Designing a Minibinder for a DUF6922 Domain-Containing Protein

How do you grip a surface that is mostly greasy, but has charged and polar groups scattered around its edges? That is the problem posed by our target, a DUF6922 domain-containing protein from Clostridia. The binder is a minibinder of 67 residues, built from helices. Grease wants grease, yet a buried charge without a partner is costly, so each position has to be matched to what lies opposite it. Every structure here is computed, and so is every verdict on binding: these come from a model's score of the interface, with no laboratory measurement behind them.

Target sequence: MKLPDSFKRLFRNYNFQKIDTEKHDKMIIKTTLVLGTWEQILWLFEFYGKNKIGDVFREDLNGLRELPEPVVNLWGLLFLDEQQNVDEMERQEAESKLKKWSCRRWVPIDFVI

Starting binder sequence: MSKLNKIMSKIFKKLFELLVEGDPSIKKKLKKLVDEAKDVFKDEKEDLSSPTVDFIEELLEKVEKRL

Predicted starting complex, target first:
């Protein structure tokens, strides 16, 4: 199926007409969790369901960790239990100490737009 | 855009601000917005699908617990 036209701005780097909700489900979910407006997030949860979105979120945390730290902290409220959130906070604090010694640049895109 | 969607959009943006910046003053503003959202949600939830009601309800609860 096709995404609603309201999603076109999230995927300006792509051929929007070729994006398929079934084939590109993980890309759509992760991009929307990072950059989506509230309305786009509502559509995402209505279309894929909380369980599917949560599975993709956790898969990223246990894999490539492409989701930015604030996105992980926000959606962890819904998709991680209390111990998992504590463990994630401890990991982030340790990583933050290391980043004080290296050049880092991180900006959530929805703060730019 | 509905009154609930406007408030939820503000909550969502403020939550990101809190998680990035950590400013305690954002917590107070966010708590106020969450309280307002609960009142409006009570009036508007009849117009929403069951999955959307459940999602908004859980999100507001989890955000409030963090505050």
């Amino acid at each position: 199926m096709k995404l609603p036209d309201s999603f076109k701005r999230l995927f300006r780097n792509y051929n929007f007409q070729k994006i398929d909700t079934e084939k590109h489900d993980k890309m759509i979910i992760k991009t929307t969790l990072v950059l989506g407006t509230w309305e786009q997030i509502l559509w995402l949860f209505e279309f894929y369901g909380k369980n599917k979105i949560g599975d993709v979120f956790r898969e990223d945390l246990n894999g490539l960790r492409e989701l930015p730290e604030p996105v992980v902290n926000l959606w962890g409220l819904l998709f991680l239990d209390e111990q998992q959130n504590v463990d994630e906070m401890e990991r982030q604090e340790a990583e933050s100490k290391l980043k004080k010694w290296s050049c880092r640049r991180w900006v959530p895109i929805d703060f730019v737009i | 855009m509905s009154k609930l969607n406007k408030i939820m959009s503000k909550i969502f943006k403020k939550l990101f601000e809190l998680l990035v910046e950590g400013d305690p003053s954002i917590k107070k503003k966010l708590k106020k917005l969450v309280d307002e959202a609960k009142d409006v949600f009570k009036d508007e939830k009849e117009d929403l699908s069951s999955p959307t009601v459940d999602f908004i309800e859980e999100l507001l609860e989890k955000v409030e617990k963090r505050l």

On the target, W38, I41, L42, F45, L74, W75, L77 and L78 make up most of the greasy ground, with P70 and F111 toward one side. E46 and K50 supply charge, and N73 is polar. The binder meets this with its helices 1 and 3. Its F55 reaches six target residues at once, and its E58 forms a salt bridge with the target's K50. This is our first baseline; whenever a variant is predicted to do better, it takes over that role.

True or false: V20M + F55Y strengthens binding to the target. On helix 1, V20 rests against P70; on helix 3, F55 fills the pocket formed by W38, I41, L42, F45, W75 and L78. False; binding is predicted to get much weaker, and the baseline stays. The model settles on no reliable placement for either new side chain. Tyrosine's added hydroxyl may sit badly among so much grease, but the two mutations came together, so neither can be blamed alone.

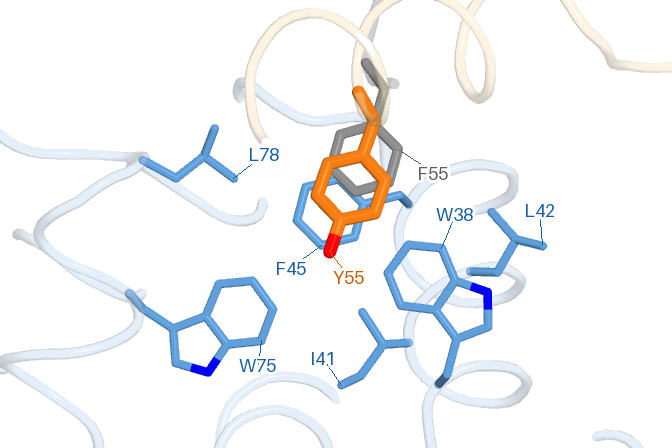
F55Y, with the old side chain gray, the new one orange and target residues W38, I41, L42, F45, W75 and L78 blue. Dashes in these pictures mark polar contacts in a single prediction; the description keeps to bonds found in a majority of the models.

Relative to the baseline, would V20F be expected to raise or lower binding? The valine touches only P70. Lower it, most likely, so the baseline is kept. The phenylalanine still meets P70, while its neighbor L19 trades contact with N73 for contact with P70. Perhaps the larger ring disturbs the local fit for no new contact of its own.

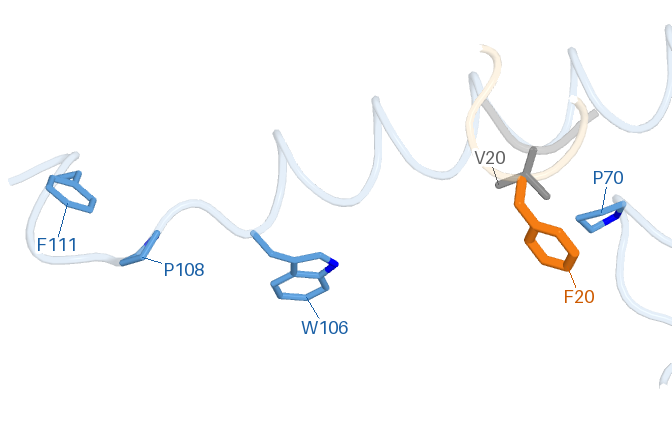
V20F, shown with target residues P70, W106, P108 and F111.

Now put V20N into the same baseline, replacing the same valine and its contact with P70. Is binding predicted to drop? No, it's predicted to rise, and V20N joins the baseline. The asparagine keeps its touch on P70, and its side chain hydrogen-bonds to that residue's backbone and also to N73. A polar side chain probably suits this spot because polar partners are within reach.

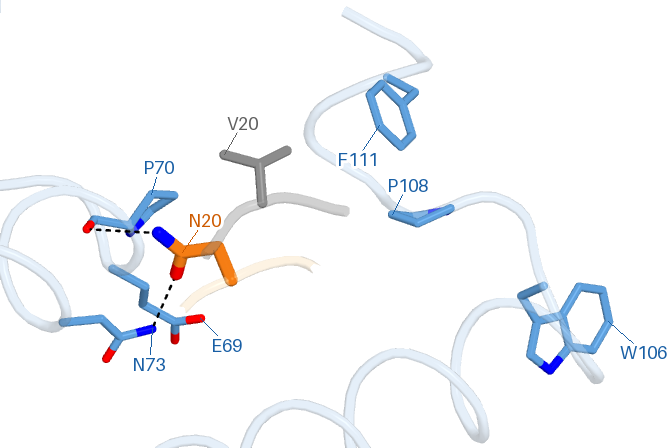
V20N, shown with target residues E69, P70, N73, W106, P108 and F111.

Suppose a colleague asks for help: is the F55Q + R66Y version a better binder than the baseline? F55 holds its six-residue pocket, and R66, near the end of helix 3, lies along L77. No, it's predicted to be a much poorer binder, and the baseline stands. Q55 keeps only F45, while Y66 still touches L77. A polar amide is likely a poor substitute for an aromatic ring in a greasy pocket, though the pairing leaves the shares of blame open.

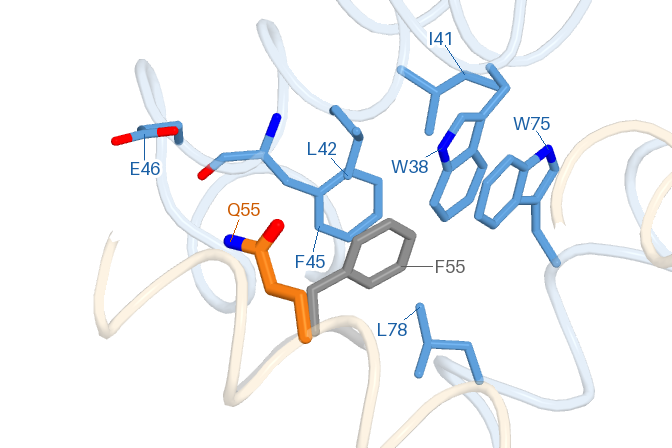
F55Q, shown with target residues W38, I41, L42, F45, E46, W75 and L78.

Is F55M + I56M a neutral change as far as binding goes? F55 is in its pocket, and next to it I56 leans on W38. No, it's predicted to be strongly detrimental, so the baseline is unchanged. M55 retains W38 and F45 but loses the other four; M56 keeps W38, and N5 loses its hydrogen bond to W38. Methionine is greasy, so polarity is not the obvious trouble; the lost contacts may be, but two mutations were made at once.

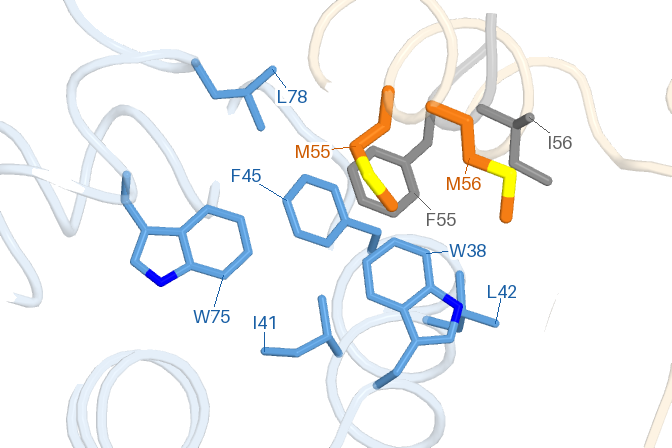
F55M and I56M, shown with target residues W38, I41, L42, F45, W75 and L78.

True or false: M8L + E58W strengthens binding. M8, on helix 1, sits against W38, and E58, on helix 3, pairs with K50 and touches L78. False; binding is predicted to get weaker, and the baseline remains. L8 still meets W38. W58 touches F45, K50, L78 and F79, more residues than before, but the salt bridge is gone and F55 loses W75 and L78. An uncharged ring cannot replace the charge pairing, which may be part of the cost.

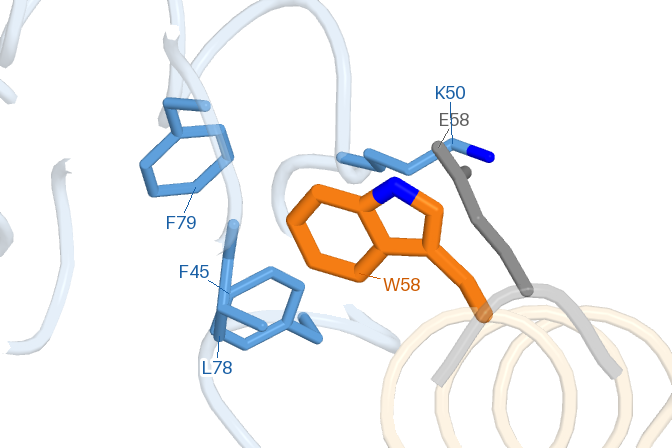
E58W, shown with target residues F45, K50, L78 and F79.

What about F16R + E58R: would it be expected to raise or lower binding relative to the baseline? F16, on helix 1, covers P70 and L74, while E58 keeps its salt bridge with K50. Lower it, most likely, and neither mutation is kept. R16 finds hydrogen bonds to the backbone of L33, V34 and G36, but R58 puts a positive charge near the positive K50. That repulsion is a plausible cost, as is the lost greasy cover at 16; the pair cannot separate them.

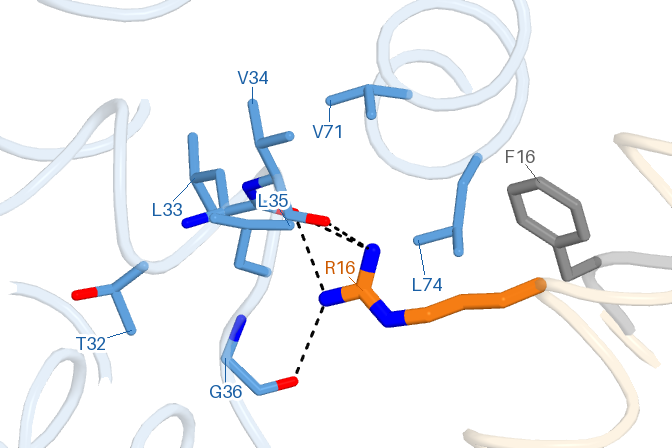
F16R, shown with target residues T32, L33, V34, L35, G36, V71 and L74.

Assume L15R were introduced, on helix 1, where the leucine touches L74 and L77. Is binding predicted to drop? Yes, predicted to drop, so L15 stays. The arginine holds on to L74 only, even though K65 gains a salt bridge with the target's E82. A charged group probably gains little from facing two leucines.

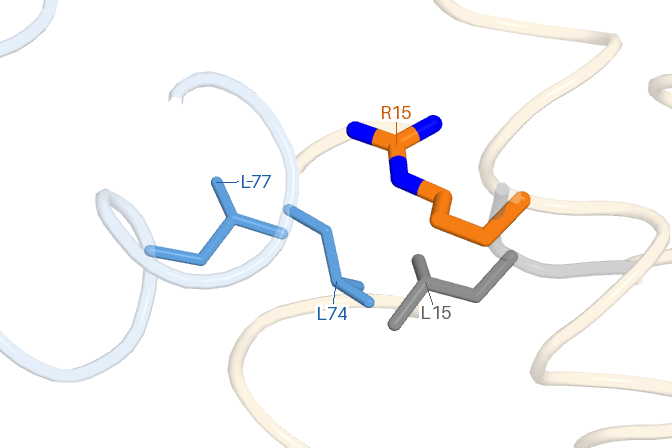
L15R, shown with target residues L74 and L77.

If the same leucine becomes a tyrosine, L15Y, do we get a better binder than the baseline? No, a much poorer one by the prediction, and the baseline holds. Y15 still touches both L74 and L77, yet N20 loses its contacts with P70 and N73. The bulkier side chain may be forcing the helix into a worse fit.

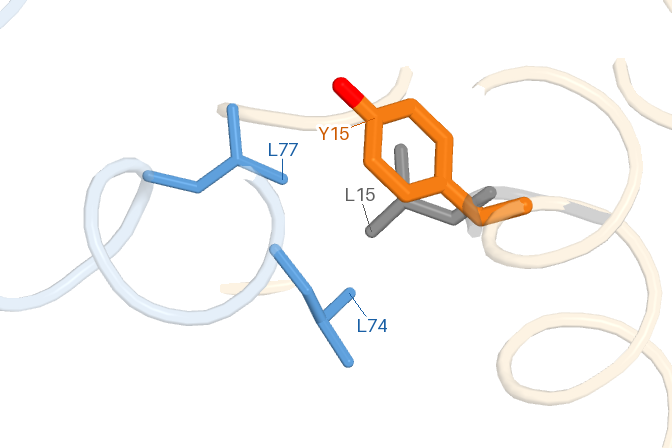
L15Y, shown with target residues L74 and L77.

Then is L15I, which keeps the side chain greasy and the same size, a neutral change? No, it's predicted to be detrimental, and the leucine is retained. I15 meets L74 but no longer L77. With size and polarity matched, the different branching of the side chain is the likely culprit.

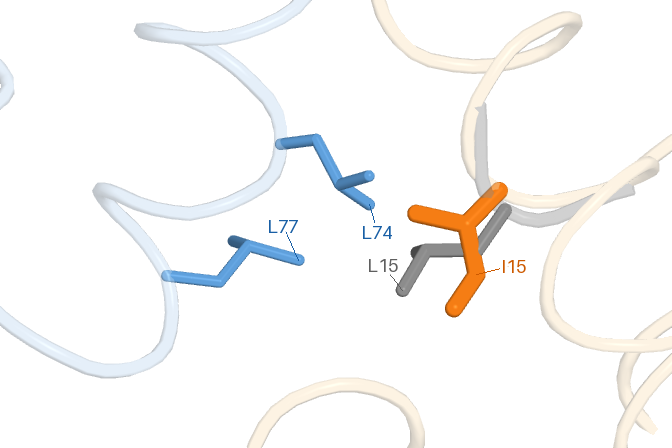
L15I, shown with target residues L74 and L77.

True or false: M8R + F16W strengthens binding. M8 lies on W38; F16 covers P70 and L74. False; binding is predicted to get much weaker, and the baseline is untouched. Neither new side chain settles into a dependable position in the model. A charge at 8 and extra bulk at 16 are both reasonable suspects, and nothing here tells them apart.

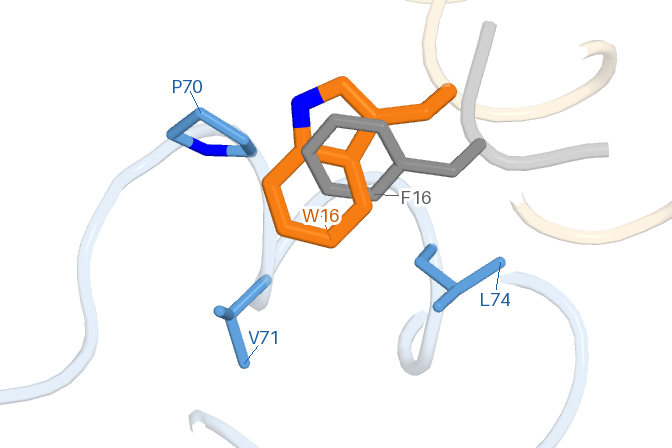
F16W, shown with target residues P70, V71 and L74.

Would T52I + R66Q be expected to raise or lower binding? T52, at the start of helix 3, makes only light contact with L42 and E46, and R66 lies along L77. Raise it, most likely, and both mutations enter the baseline. I52 now sits firmly against L42 and E46, and Q66 keeps L77. A greasier side chain beside L42 offers a natural reason, though the contribution of Q66 is not isolated.

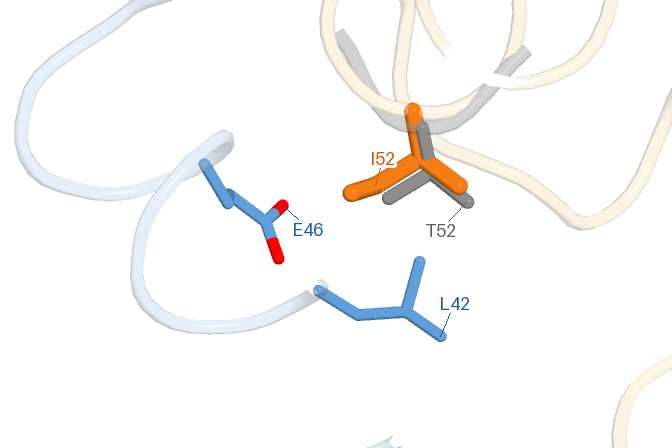
T52I, shown with target residues L42 and E46.

Assume M8I + L19M were introduced. M8 touches W38, and L19, also on helix 1, touches L74 and L77. Is binding predicted to drop? Yes, by a large margin, and the baseline stays. I8 keeps W38, and M19 swaps L77 for N73. Elsewhere N5 loses its hydrogen bond to W38, and I56 loses its contact with the same tryptophan. All the side chains swapped are greasy, so the loss looks more like one of shape than of polarity.

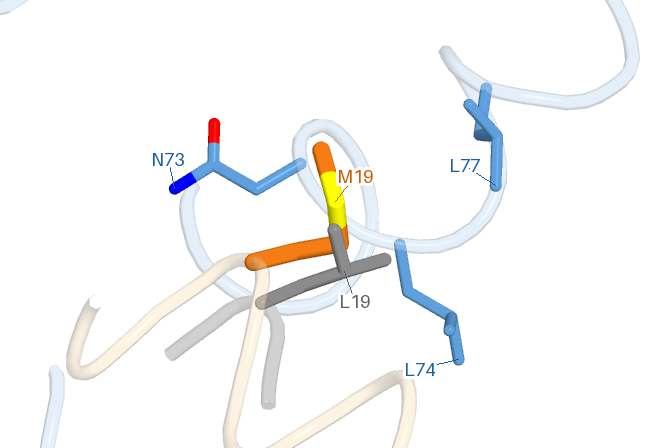
L19M, shown with target residues N73, L74 and L77.

Is the M1S + F12R version a better binder than the baseline? M1, at the chain's start, touches E39, while F12, on helix 1, covers W38, I41, L74 and W75. Yes, it's predicted to be the better binder, and both mutations are carried forward. S1 has no lasting contact. R12 gives up most of the greasy cover but keeps I41, adds F111, and hydrogen-bonds through its side chain to the backbone of G36. That bond may repay the loss, though M1S came along too.

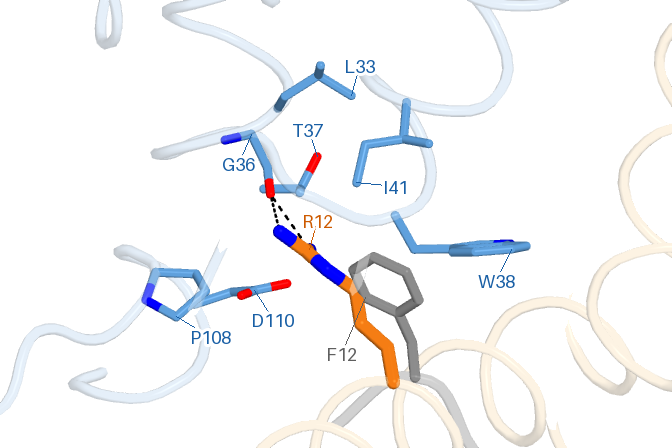
F12R, shown with target residues L33, G36, T37, W38, I41, P108 and D110.

Is D39R, on helix 2, a neutral change? The aspartate has no lasting contact with the target. Yes, predicted neutral, and the baseline keeps its aspartate. R39 has no lasting contact either, so even a reversed charge seems to matter little this far from the interface.

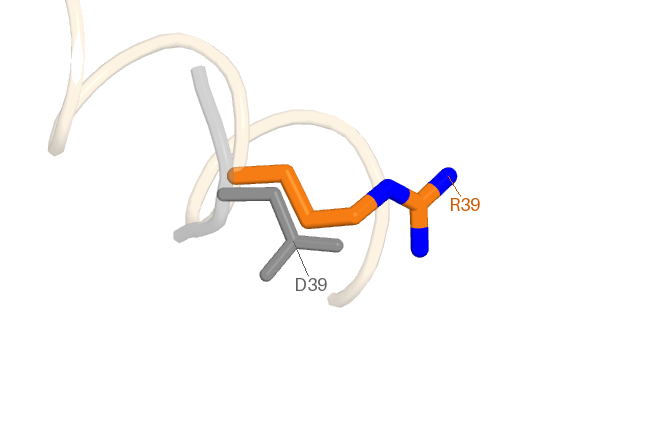
D39R, with no target residue close enough to be drawn.

True or false: R12L + S49L strengthens binding. R12 bonds to the backbone of G36 and touches I41 and F111; S49, in the loop before helix 3, hydrogen-bonds to E46. False; binding is predicted to get much weaker, and both old residues stay. L12 finds L74 and W75, but both hydrogen bonds vanish, and L49 only grazes E46. Losing polar partners is a fair explanation, with the shares unknown.

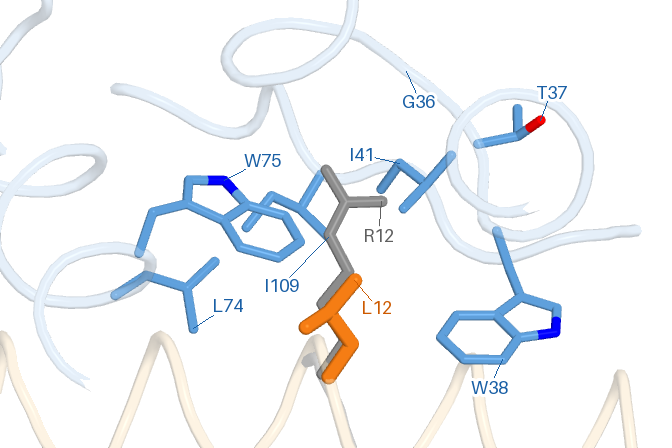
R12L, shown with target residues G36, T37, W38, I41, L74, W75 and I109.

Would N20T + F55L be expected to raise or lower binding? N20 touches P70 and hydrogen-bonds to N73; F55 holds its six-residue pocket. Neither; it is predicted to leave binding about unchanged, and the baseline stands. T20 only skims P70, and L55 keeps just W38 and F45. The contacts do not explain why this pair holds level, since M55 kept the same two residues in a variant predicted to be far weaker.

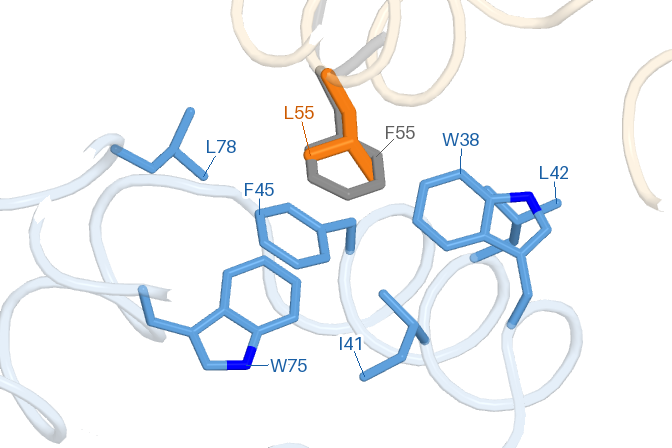
F55L, shown with target residues W38, I41, L42, F45, W75 and L78.

Now assume E21Q + I56L. E21, on helix 1, has no lasting contact, and I56 lies lightly near W38 and L42. Is binding predicted to drop? No, predicted to stay about level, so the baseline does not change. L56 sits against W38, and D54 gains a salt bridge with K50, but N5 loses its hydrogen bond to W38. These gains and losses may roughly cancel.

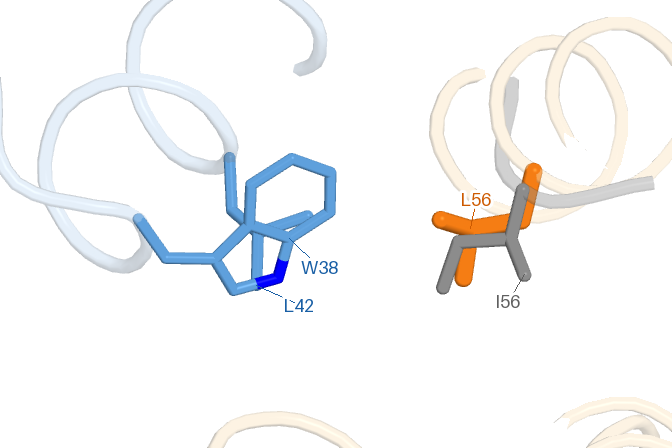
I56L, shown with target residues W38 and L42.

The last baseline is therefore the best design, carrying V20N, T52I, R66Q, M1S and F12R, and its predicted binding is far stronger than the starting design's.

Final binder sequence: SSKLNKIMSKIRKKLFELLNEGDPSIKKKLKKLVDEAKDVFKDEKEDLSSPIVDFIEELLEKVEKQL

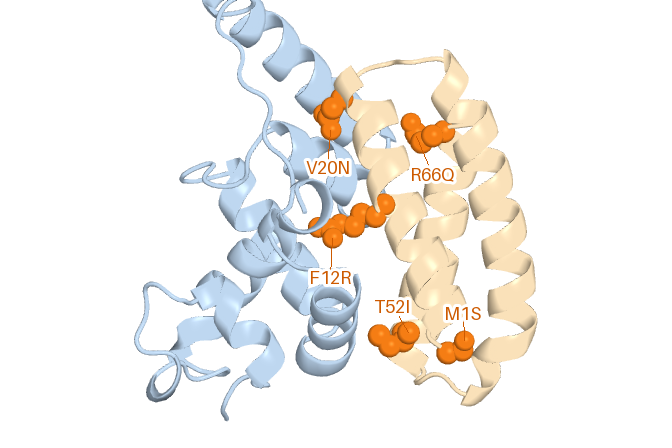
The whole final complex, with the target pale blue, the binder pale orange, and side chains that differ from the start as orange spheres.

So what does this target want from a binder? The predictions favor a greasy core with polar contacts placed where the target can answer them. At 55, phenylalanine fills the central pocket; tyrosine, glutamine and methionine all came with large predicted losses, while leucine held level, each time alongside another mutation. At 15, leucine is the clearest preference: arginine, tyrosine and isoleucine were each tried alone, and each was predicted to be worse. Methionine at 8 and phenylalanine at 16 also look worth keeping, though their replacements were only tested in pairs.

Around that core, the predictions favor asparagine at 20, facing P70 and N73, where phenylalanine alone did worse; threonine, in a pair, did no harm. They favor arginine at 12, near G36 and F111, and isoleucine at 52, against L42 and E46, although both arrived with partners. Glutamate at 58 answers K50, and serine at 49 answers E46; variants that lost either partnership were predicted to be weaker, again in pairs. What to avoid, then, is probably a positive charge facing K50, a polar group in the pocket of F55, and the assumption that more contacts, or more grease, always means better binding.